Our target is a fibronectin type-III domain of human Tenascin-R.

Target sequence: SPRDLMVTASSETSISLIWTKASGPIDHYRITFTPSSGIASEVTVPKDRTSYTLTDLEPGAEYIISVTAERGRQQSLESTVDAFTGFRPI

Starting nanobody, numbered sequentially along the chain: DVQLVESGGGVVQPGGSLRLSCVASGYTGSFLYQGWYRQAPGKEREKVAHILSDGTTKYADSAKGRFTISRDESKNTVYLQMNSLRPEDTAAYYCRALDRLYLQWYWGQGTLVTVSS

Modelled complex:
Amino acid sequence: SPRDLMVTASSETSISLIWTKASGPIDHYRITFTPSSGIASEVTVPKDRTSYTLTDLEPGAEYIISVTAERGRQQSLESTVDAFTGFRPI
Amino acid sequence: DVQLVESGGGVVQPGGSLRLSCVASGYTGSFLYQGWYRQAPGKEREKVAHILSDGTTKYADSAKGRFTISRDESKNTVYLQMNSLRPEDTAAYYCRALDRLYLQWYWGQGTLVTVSS
């Protein structure tokens, strides 16, 4: 599974992530991100990446973010963090 | 259907302790996020603590050093141990969870905690 998911930066509408690559061969990573007041979204990230920036996020929101590795029909256990976007400037 | 049921609330003197439990039923999977929230009369609901799927915990400033969130996966139960209770901790306490499989949020019905002499 991917390990040590961490937030490296955030803005009003973005959250930047890093993780330690999954052990063994995989096809890709899947990142889910779910705001505390809304529904989940997901993106697929190529297997050679260990970082990604989520964009177009709601300002002033808490997100629950998870990364899993997939190979064929198999999914790894996830690595999960919570993060906050900033508030819009006045 | 997933249901979250809180228990363990009650009346306690200042300085006392309570342990809240939240049992999940109707779901055999795991959760990405489980948390405790509270709402005192006339105030907005606020987060008290949460625990992520990897066991990482986070606490509101008002709870740090006094409250502990923990989980027993074999019983599908999350706990909030509340020590050194103060009258300002009086509130309805709610369990909340985000399921791994459907990525849906769930709330419990709440359990009342009253701290008074």
């Amino acid at each position: 599974s991917p390990r040590d998911l961490m937030v490296t930066a955030s803005s009003e509408t973005s959250i930047s992530l890093i993780w330690t690559k999954a052990s063994g061969p995989i096809d890709h990573y899947r990142i889910t991100f779910t705001p505390s007041s809304g529904i989940a979204s997901e993106v697929t990230v190529p297997k050679d990446r260990t970082s990604y920036t989520l964009t177009d996020l709601e300002p002033g929101a808490e997100y629950i973010i998870s990364v899993t590795a997939e190979r064929g029909r198999q999914q790894s256990l996830e690595s999960t963090v919570d993060a906050f976007t900033g508030f819009r400037p006045i | 259907d997933v249901q979250l049921v809180e228990s363990g609330g009650g009346v306690v003197q200042p300085g006392g302790s309570l342990r809240l439990s939240c049992v999940a039923s109707g779901y055999t999977g795991s959760f990405l996020y489980q948390g405790w929230y509270r709402q005192a009369p006339g105030k907005e609901r606020e987060k008290v603590a949460h625990i992520l799927s990897d066991g990482t915990t986070k606490y509101a400033d008002s709870a740090k050093g006094r409250f502990t969130i923990s989980r027993d996966e074999s019983k599908n139960t999350v706990y909030l141990q509340m020590n050194s209770l103060r009258p300002e901790d009086t509130a309805a306490y709610y369990c909340r969870a985000l399921d791994r499989l459907y990525l849906q949020w769930y709330w419990g019905q709440g359990t009342l905690v009253t701290v008074s002499s």

Every structure and outcome we discuss comes from a prediction model rather than a measurement, and real binding may differ.

## Round 1: Y33F and R100Q

We begin with Y33F in the binder's CDR1 and R100Q in CDR3. Tyr33 rests against the target's Ile64, and Arg100 forms a salt bridge with its Glu78.

The pair comes out ahead in the prediction and becomes our template, the design that later mutations build on. Phe33 keeps the Ile64 contact, while Gln100 only grazes the target's Gln75 and Glu78. The salt bridge is apparently dispensable, though we cannot say which mutation helps.

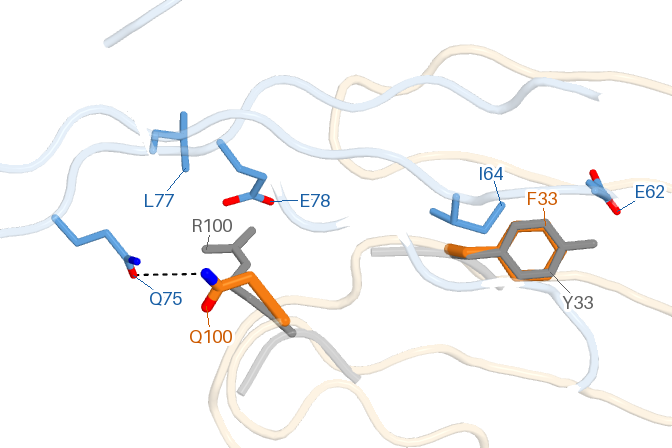
R100Q and Y33F near target Ile64, Gln75 and Glu78, with old side chains gray, new ones orange and target residues blue. Throughout, dashed lines are the polar contacts of just the one model drawn; the text counts only contacts that most of the models share.

## Round 2: S30D, L98V and L103I

In CDR1, Ser30 just brushes the target's Glu78. In CDR3, Leu98 lies against target Thr34 and Ile64, and Leu103 against target Thr32 and Ala40.

Changing all three is predicted to diminish binding sharply, and the model cannot place the nanobody reliably. Aspartate may repel Glu78, and valine and isoleucine, which branch close to the backbone, may fit the leucine sites poorly.

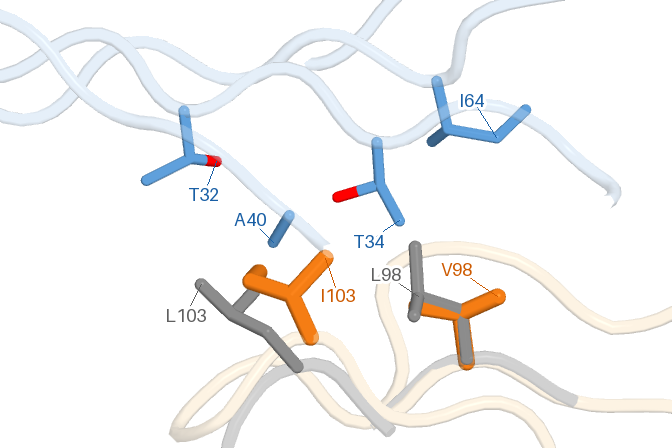
L103I and L98V, overlaid on the template's pose, with target Thr32, Thr34, Ala40 and Ile64.

## Round 3: H50N, L52V and S53Y

Now to CDR2. His50 leans on the target's Asp82, Leu52 covers its Thr80 and Val81, and Ser53 hydrogen-bonds to its Glu78 and Thr80.

The variant falls far behind in the prediction, with no dependable binding arrangement. Shrinking two side chains while enlarging a third plausibly spoils the loop's fit against the target's strand.

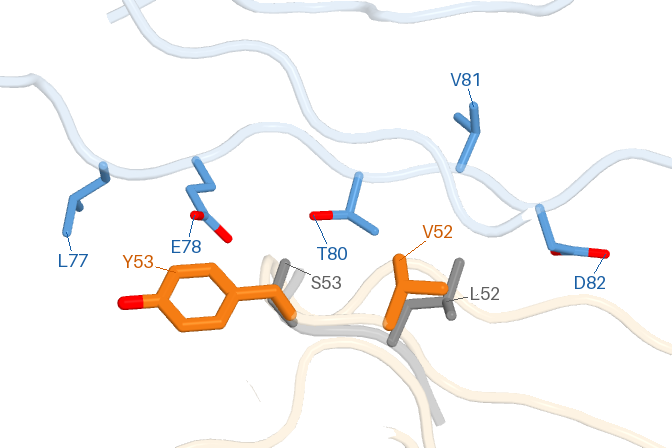
L52V and S53Y beside target Glu78, Thr80, Val81 and Asp82.

## Round 4: S30A, F33D and S53D

These mutations replace Ser30, at the edge of the target's Glu78; Phe33, on its Ile64; and Ser53, the partner of its Glu78 and Thr80.

The modelled interaction gets much weaker, and the pose becomes uncertain. We might suspect either aspartate: one brings charge to a hydrophobic contact, and the other approaches an acidic side chain.

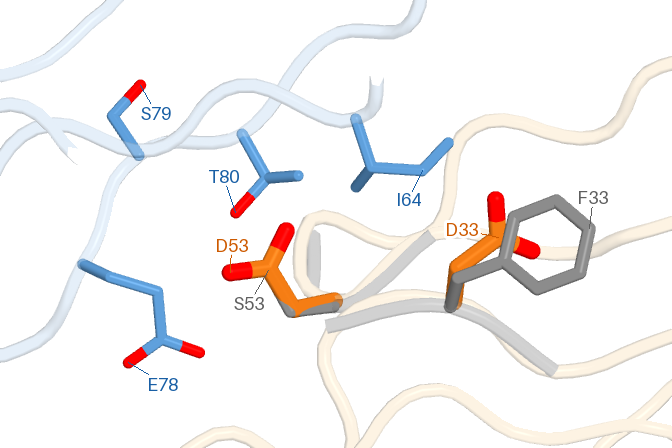
S53D and F33D, overlaid on the template's pose, with target Ile64, Glu78 and Thr80.

## Round 5: F33V and R96N

Phe33 sits on the target's Ile64, while Arg96, in CDR3, donates a hydrogen bond to the backbone of target Ser36.

This combination is predicted to be deleterious. Val33 still reaches Ile64, but Asn96 has no lasting contact with the target. Asparagine is probably too short to reach Ser36, and losing the aromatic ring may also matter.

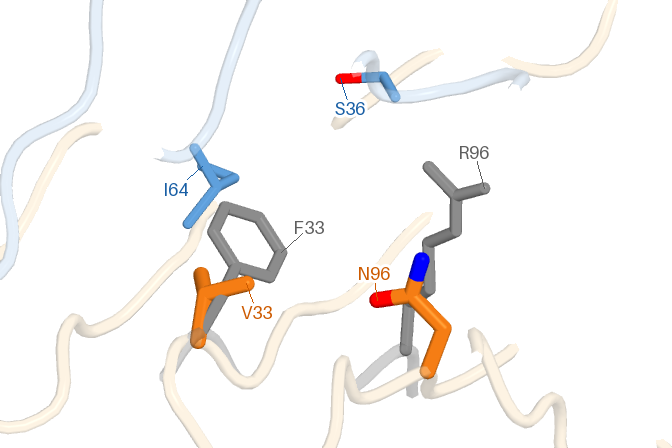
F33V and R96N with target Ser36 and Ile64.

## Round 6: S53R and R96K

Here Ser53, hydrogen-bonded to the target's Glu78 and Thr80, becomes arginine, and Arg96, bonded to the backbone of target Ser36, becomes lysine.

The prediction puts this variant far behind. Lys96 keeps the backbone bond, and the binder's Trp105 gains one to Ser36 too. Arg53 forms a salt bridge with Glu78 but gives up serine's hydrogen bonds, and the binder's Leu32 loses contact with target Ser66. A long side chain at 53 may disturb the local fit more than the charge pairing repays.

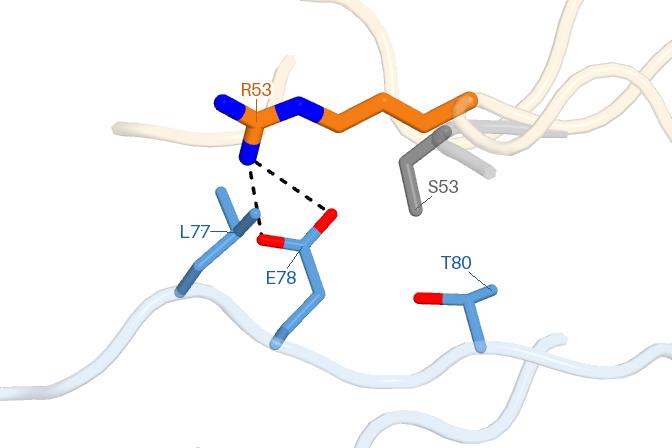
S53R with target Leu77, Glu78 and Thr80.

## Round 7: S30Y, S53L and R96Y

All three original residues are polar: Ser30 skims the target's Glu78, Ser53 bonds to its Glu78 and Thr80, and Arg96 reaches its Ser36 backbone.

The replacements are predicted to be strongly deleterious, and no trustworthy pose emerges. Leucine's side chain cannot make serine's hydrogen bonds, and the tyrosines may crowd the interface.

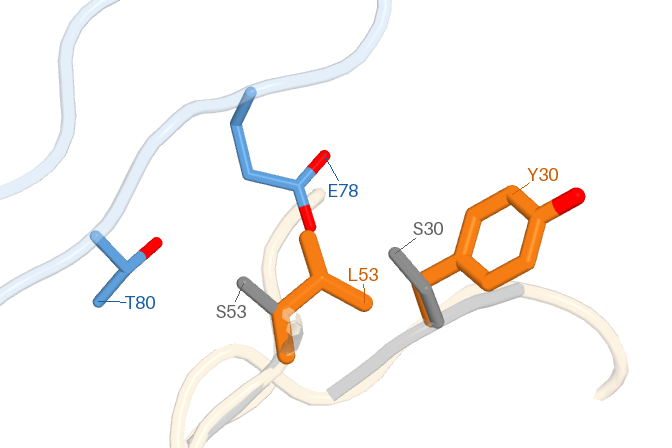
S53L and S30Y, overlaid on the template's pose, with target Glu78 and Thr80.

## Round 8: S30Y and L98I

Tyrosine again replaces Ser30 beside the target's Glu78, now with isoleucine replacing Leu98, which rests on target Thr34 and Ile64.

Predicted binding drops steeply, and the model is unsure where the nanobody sits. Either bulk at 30 or altered branching at 98 could be responsible.

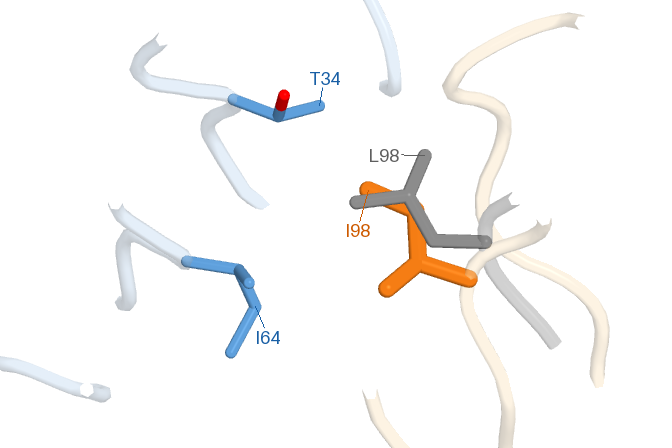
L98I with target Thr34 and Ile64.

## Round 9: L32A, S53K and L103Q

The binder's Leu32, in CDR1, nestles against target Ser66 and Glu78. Ser53 bonds to target Glu78 and Thr80, and Leu103 covers target Thr32 and Ala40.

The modelled interaction becomes far weaker, without a settled pose. Removing both leucines probably costs packing at separate sites, while lysine cannot reproduce serine's compact geometry.

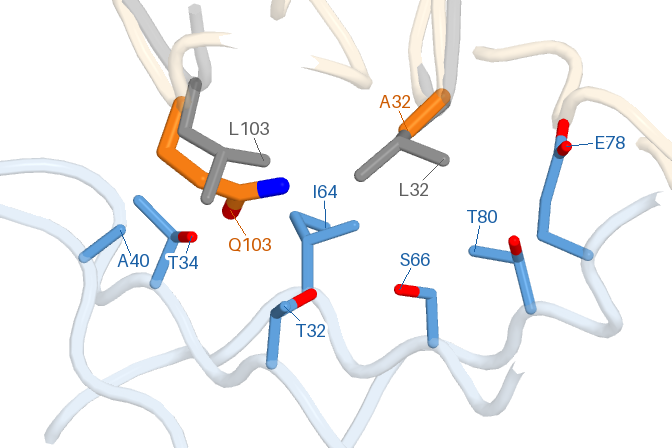
L103Q and L32A, overlaid on the template's pose, with target Thr32, Ala40, Ser66 and Glu78.

## Round 10: D54Q

Asp54, in CDR2, makes only glancing contact with the target's Thr80.

Glutamine here is predicted to boost binding, and D54Q joins the template. Gln54 lies against Thr80 and hydrogen-bonds to its backbone. The likely advantage is a longer side chain that can donate hydrogen bonds, perhaps helped by removing negative charge near an acidic surface.

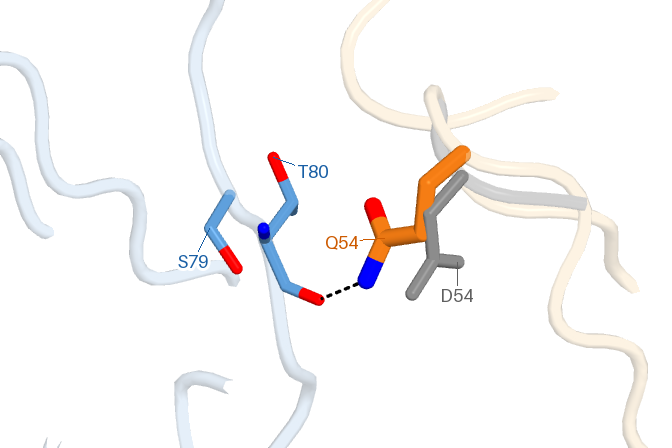
D54Q with target Ser79 and Thr80.

## Round 11: L101R and Q104E

Both Leu101 and Gln104 belong to CDR3, and neither touches the target consistently.

The pair is predicted to be neutral, so the template stays. Arg101 and Glu104 also remain clear of the target, which may be why the new charges are tolerated.

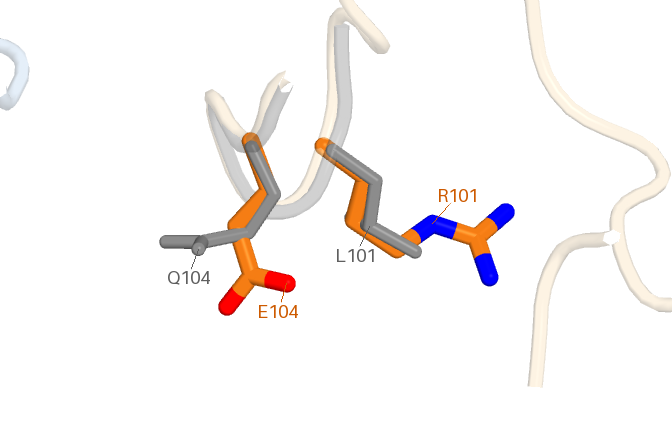
L101R and Q104E, with no target residue near enough to draw.

## Round 12: F33L

This single mutation exchanges the ring of Phe33, which lies on the target's Ile64, for an aliphatic side chain.

It comes out far behind in the prediction, and the nanobody's placement becomes unreliable. Hydrophobicity alone seems insufficient, and the flat ring may matter. Why valine retained a pose in round 5 while leucine does not is unexplained.

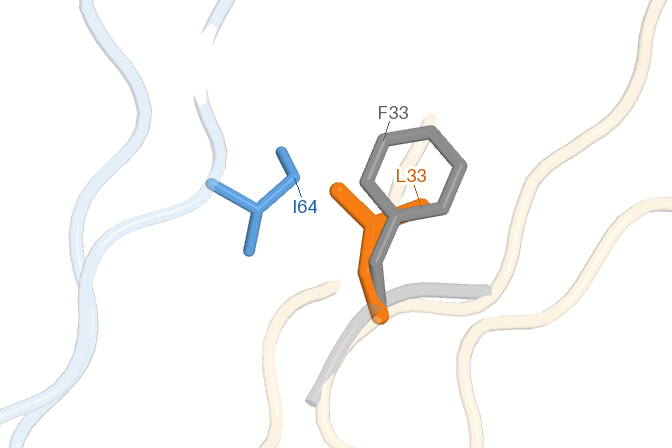
F33L, overlaid on the template's pose, with target Ile64.

## Round 13: Q34E, D99T and L101R

The binder's Gln34 is in CDR1, and Asp99 and Leu101 are in CDR3. None has a persistent target contact.

Together, the mutations are predicted to be beneficial, and all three enter the template. The new residues do not engage the target either, so their contacts cannot explain the gain. An effect on loop shape is possible, but we cannot credit any one mutation.

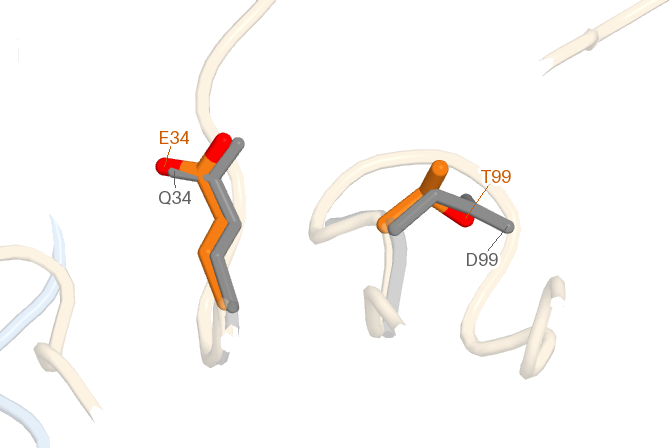
Q34E and D99T, with no target residue near enough to draw.

## Round 14: S53D

Now Ser53 changes on its own. In the template, it touches the target's Glu78 and hydrogen-bonds to both Glu78 and Thr80.

The modelled interaction gets weaker. Asp53 keeps the Thr80 bond but puts negative charge beside Glu78, and the binder's Gln100 loses the hydrogen bond it makes to target Gln75 in the current template. Repulsion is a likely contributor. Since positively charged and bulky replacements also appear in losing variants, the site seems to suit a small, neutral hydroxyl.

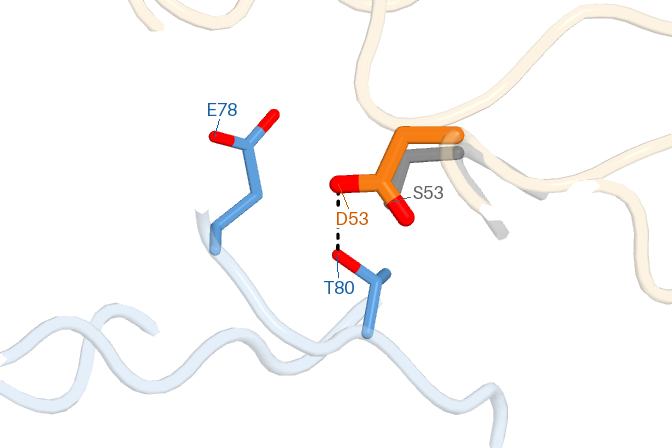
S53D with target Glu78 and Thr80.

## Round 15: L32I and L52F

Consider two of the binder's leucines: Leu32 against target Ser66 and Glu78, and Leu52 against target Thr80 and Val81.

Replacing them is predicted to diminish binding greatly. Ile32 only skims its neighbors, while Phe52 extends its contacts to target Ile64 and Asp82. Meanwhile, the binder's His50 leaves Asp82, Ser53 loses its bond to Thr80, and Ser30 loses the hydrogen bond to Glu78 that it makes in the current template. The larger ring may gain contact by displacing the residues around it.

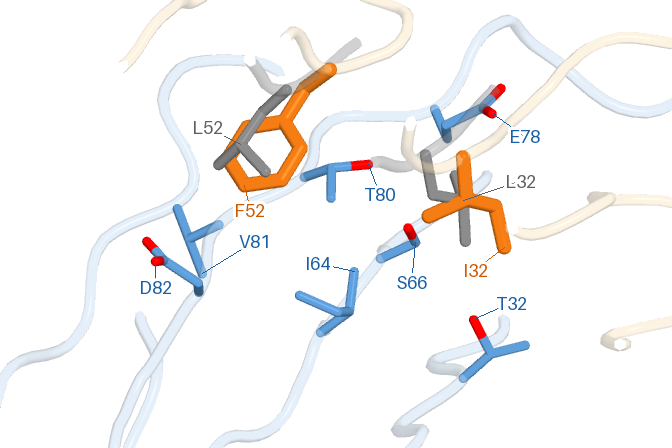
L32I and L52F with target Ile64, Ser66, Glu78, Thr80, Val81 and Asp82.

## Round 16: L103I

Leu103, resting on the target's Thr32 and Ala40, becomes its isomer, isoleucine.

This variant comes out behind in the prediction. Ile103 keeps those contacts and adds target Thr34, so lost partners do not explain the result. Leucine's shape may simply suit this spot or the loop better.

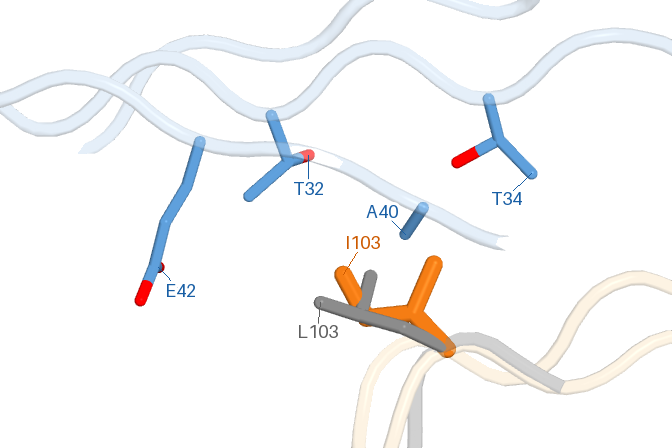
L103I with target Thr32, Thr34, Ala40 and Glu42.

## Round 17: S30D, L32Y and Q54A

Ser30 hydrogen-bonds to the target's Glu78, and Leu32 contacts its Ser66 and Glu78. By now, Gln54 lies along target Ser79 and Thr80 and bonds to the backbone of Glu78 and Thr80.

The trio is predicted to be highly deleterious. Tyr32 retains leucine's partners, but Asp30 and Ala54 lose hold of the target, and the binder's Gln100 switches its hydrogen bond from Gln75 to Glu78. The missing bonds from positions 30 and 54 are a plausible cause.

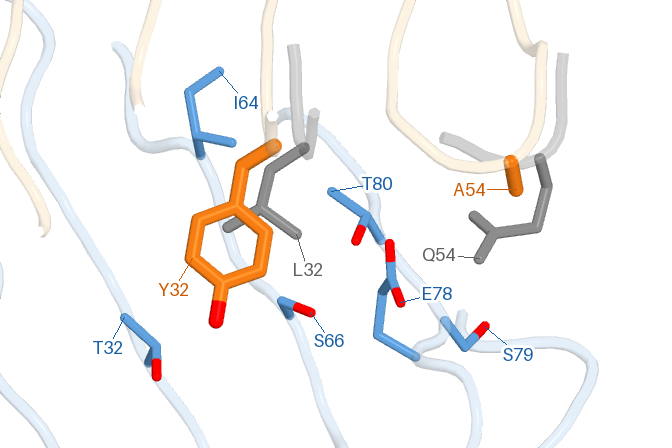
L32Y and Q54A with target Ser66, Glu78, Ser79 and Thr80.

## Round 18: K58P

Lys58, in CDR2, lies against the target's Asp82 and forms a salt bridge with it.

With proline, the modelled interaction weakens. Pro58 scarcely reaches Asp82, and the binder's His50 loses contact with it too. The lost charge pair probably matters, and proline may also distort the backbone.

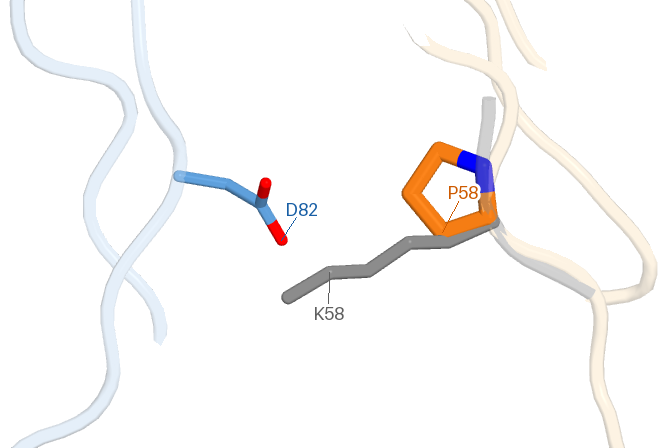
K58P with target Asp82.

## Round 19: F31Y, L32F and L103S

The binder's Phe31, in CDR1, grazes target Glu78. Leu32 fits against target Ser66 and Glu78, and Leu103 against target Thr32 and Ala40.

This set lands far behind in the prediction, with no clear docking position. A ring at 32 may crowd the site, while serine at 103 offers little hydrophobic surface.

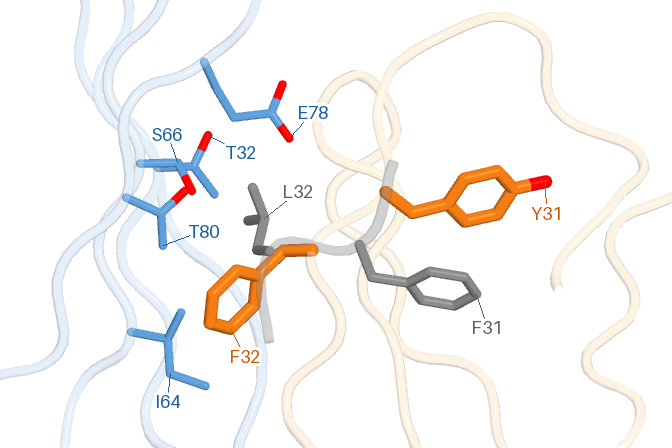
L32F and F31Y, overlaid on the template's pose, with target Ser66, Glu78 and Thr80.

## What the target wants

The best design is the template from round 13, carrying Y33F, Q34E, D54Q, D99T, R100Q and L101R. It comes out far ahead of the starting nanobody in the prediction, with a confidently modelled interface.

Final sequence: DVQLVESGGGVVQPGGSLRLSCVASGYTGSFLFEGWYRQAPGKEREKVAHILSQGTTKYADSAKGRFTISRDESKNTVYLQMNSLRPEDTAAYYCRALTQRYLQWYWGQGTLVTVSS

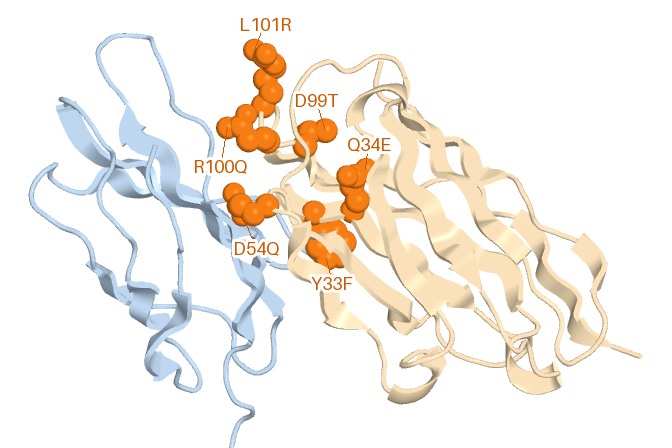
The final complex, with the target pale blue, the binder pale orange and the side chains that differ from the start as orange spheres.

The predictions favor closely fitted hydrophobic side chains across the target's strands. That means an aromatic Phe33 on target Ile64 and leucines at binder positions 32, 52, 98 and 103, though among the leucines only 103 is tested alone. The binder's Trp105, never mutated, covers target Thr34, Ser36 and Ile64 and bonds to the Pro35 backbone.

Along the target's stretch from Gln75 to Thr80, the predictions favor neutral hydrogen-bonding residues: small serines at 30 and 53, and longer glutamines at 54 and 100. Positive charge appears useful elsewhere, with the binder's Lys58 beside His50 at target Asp82, Arg96 reaching the Ser36 backbone, and the unmutated framework Lys47 pairing with target Glu62.

Finally, the predictions argue against acidic residues beside the target's Glu78, bulky replacements for the binder's serines, and proline at 58. They also caution against treating hydrophobic side chains as interchangeable, since even a swap that adds contact can weaken the modelled interaction.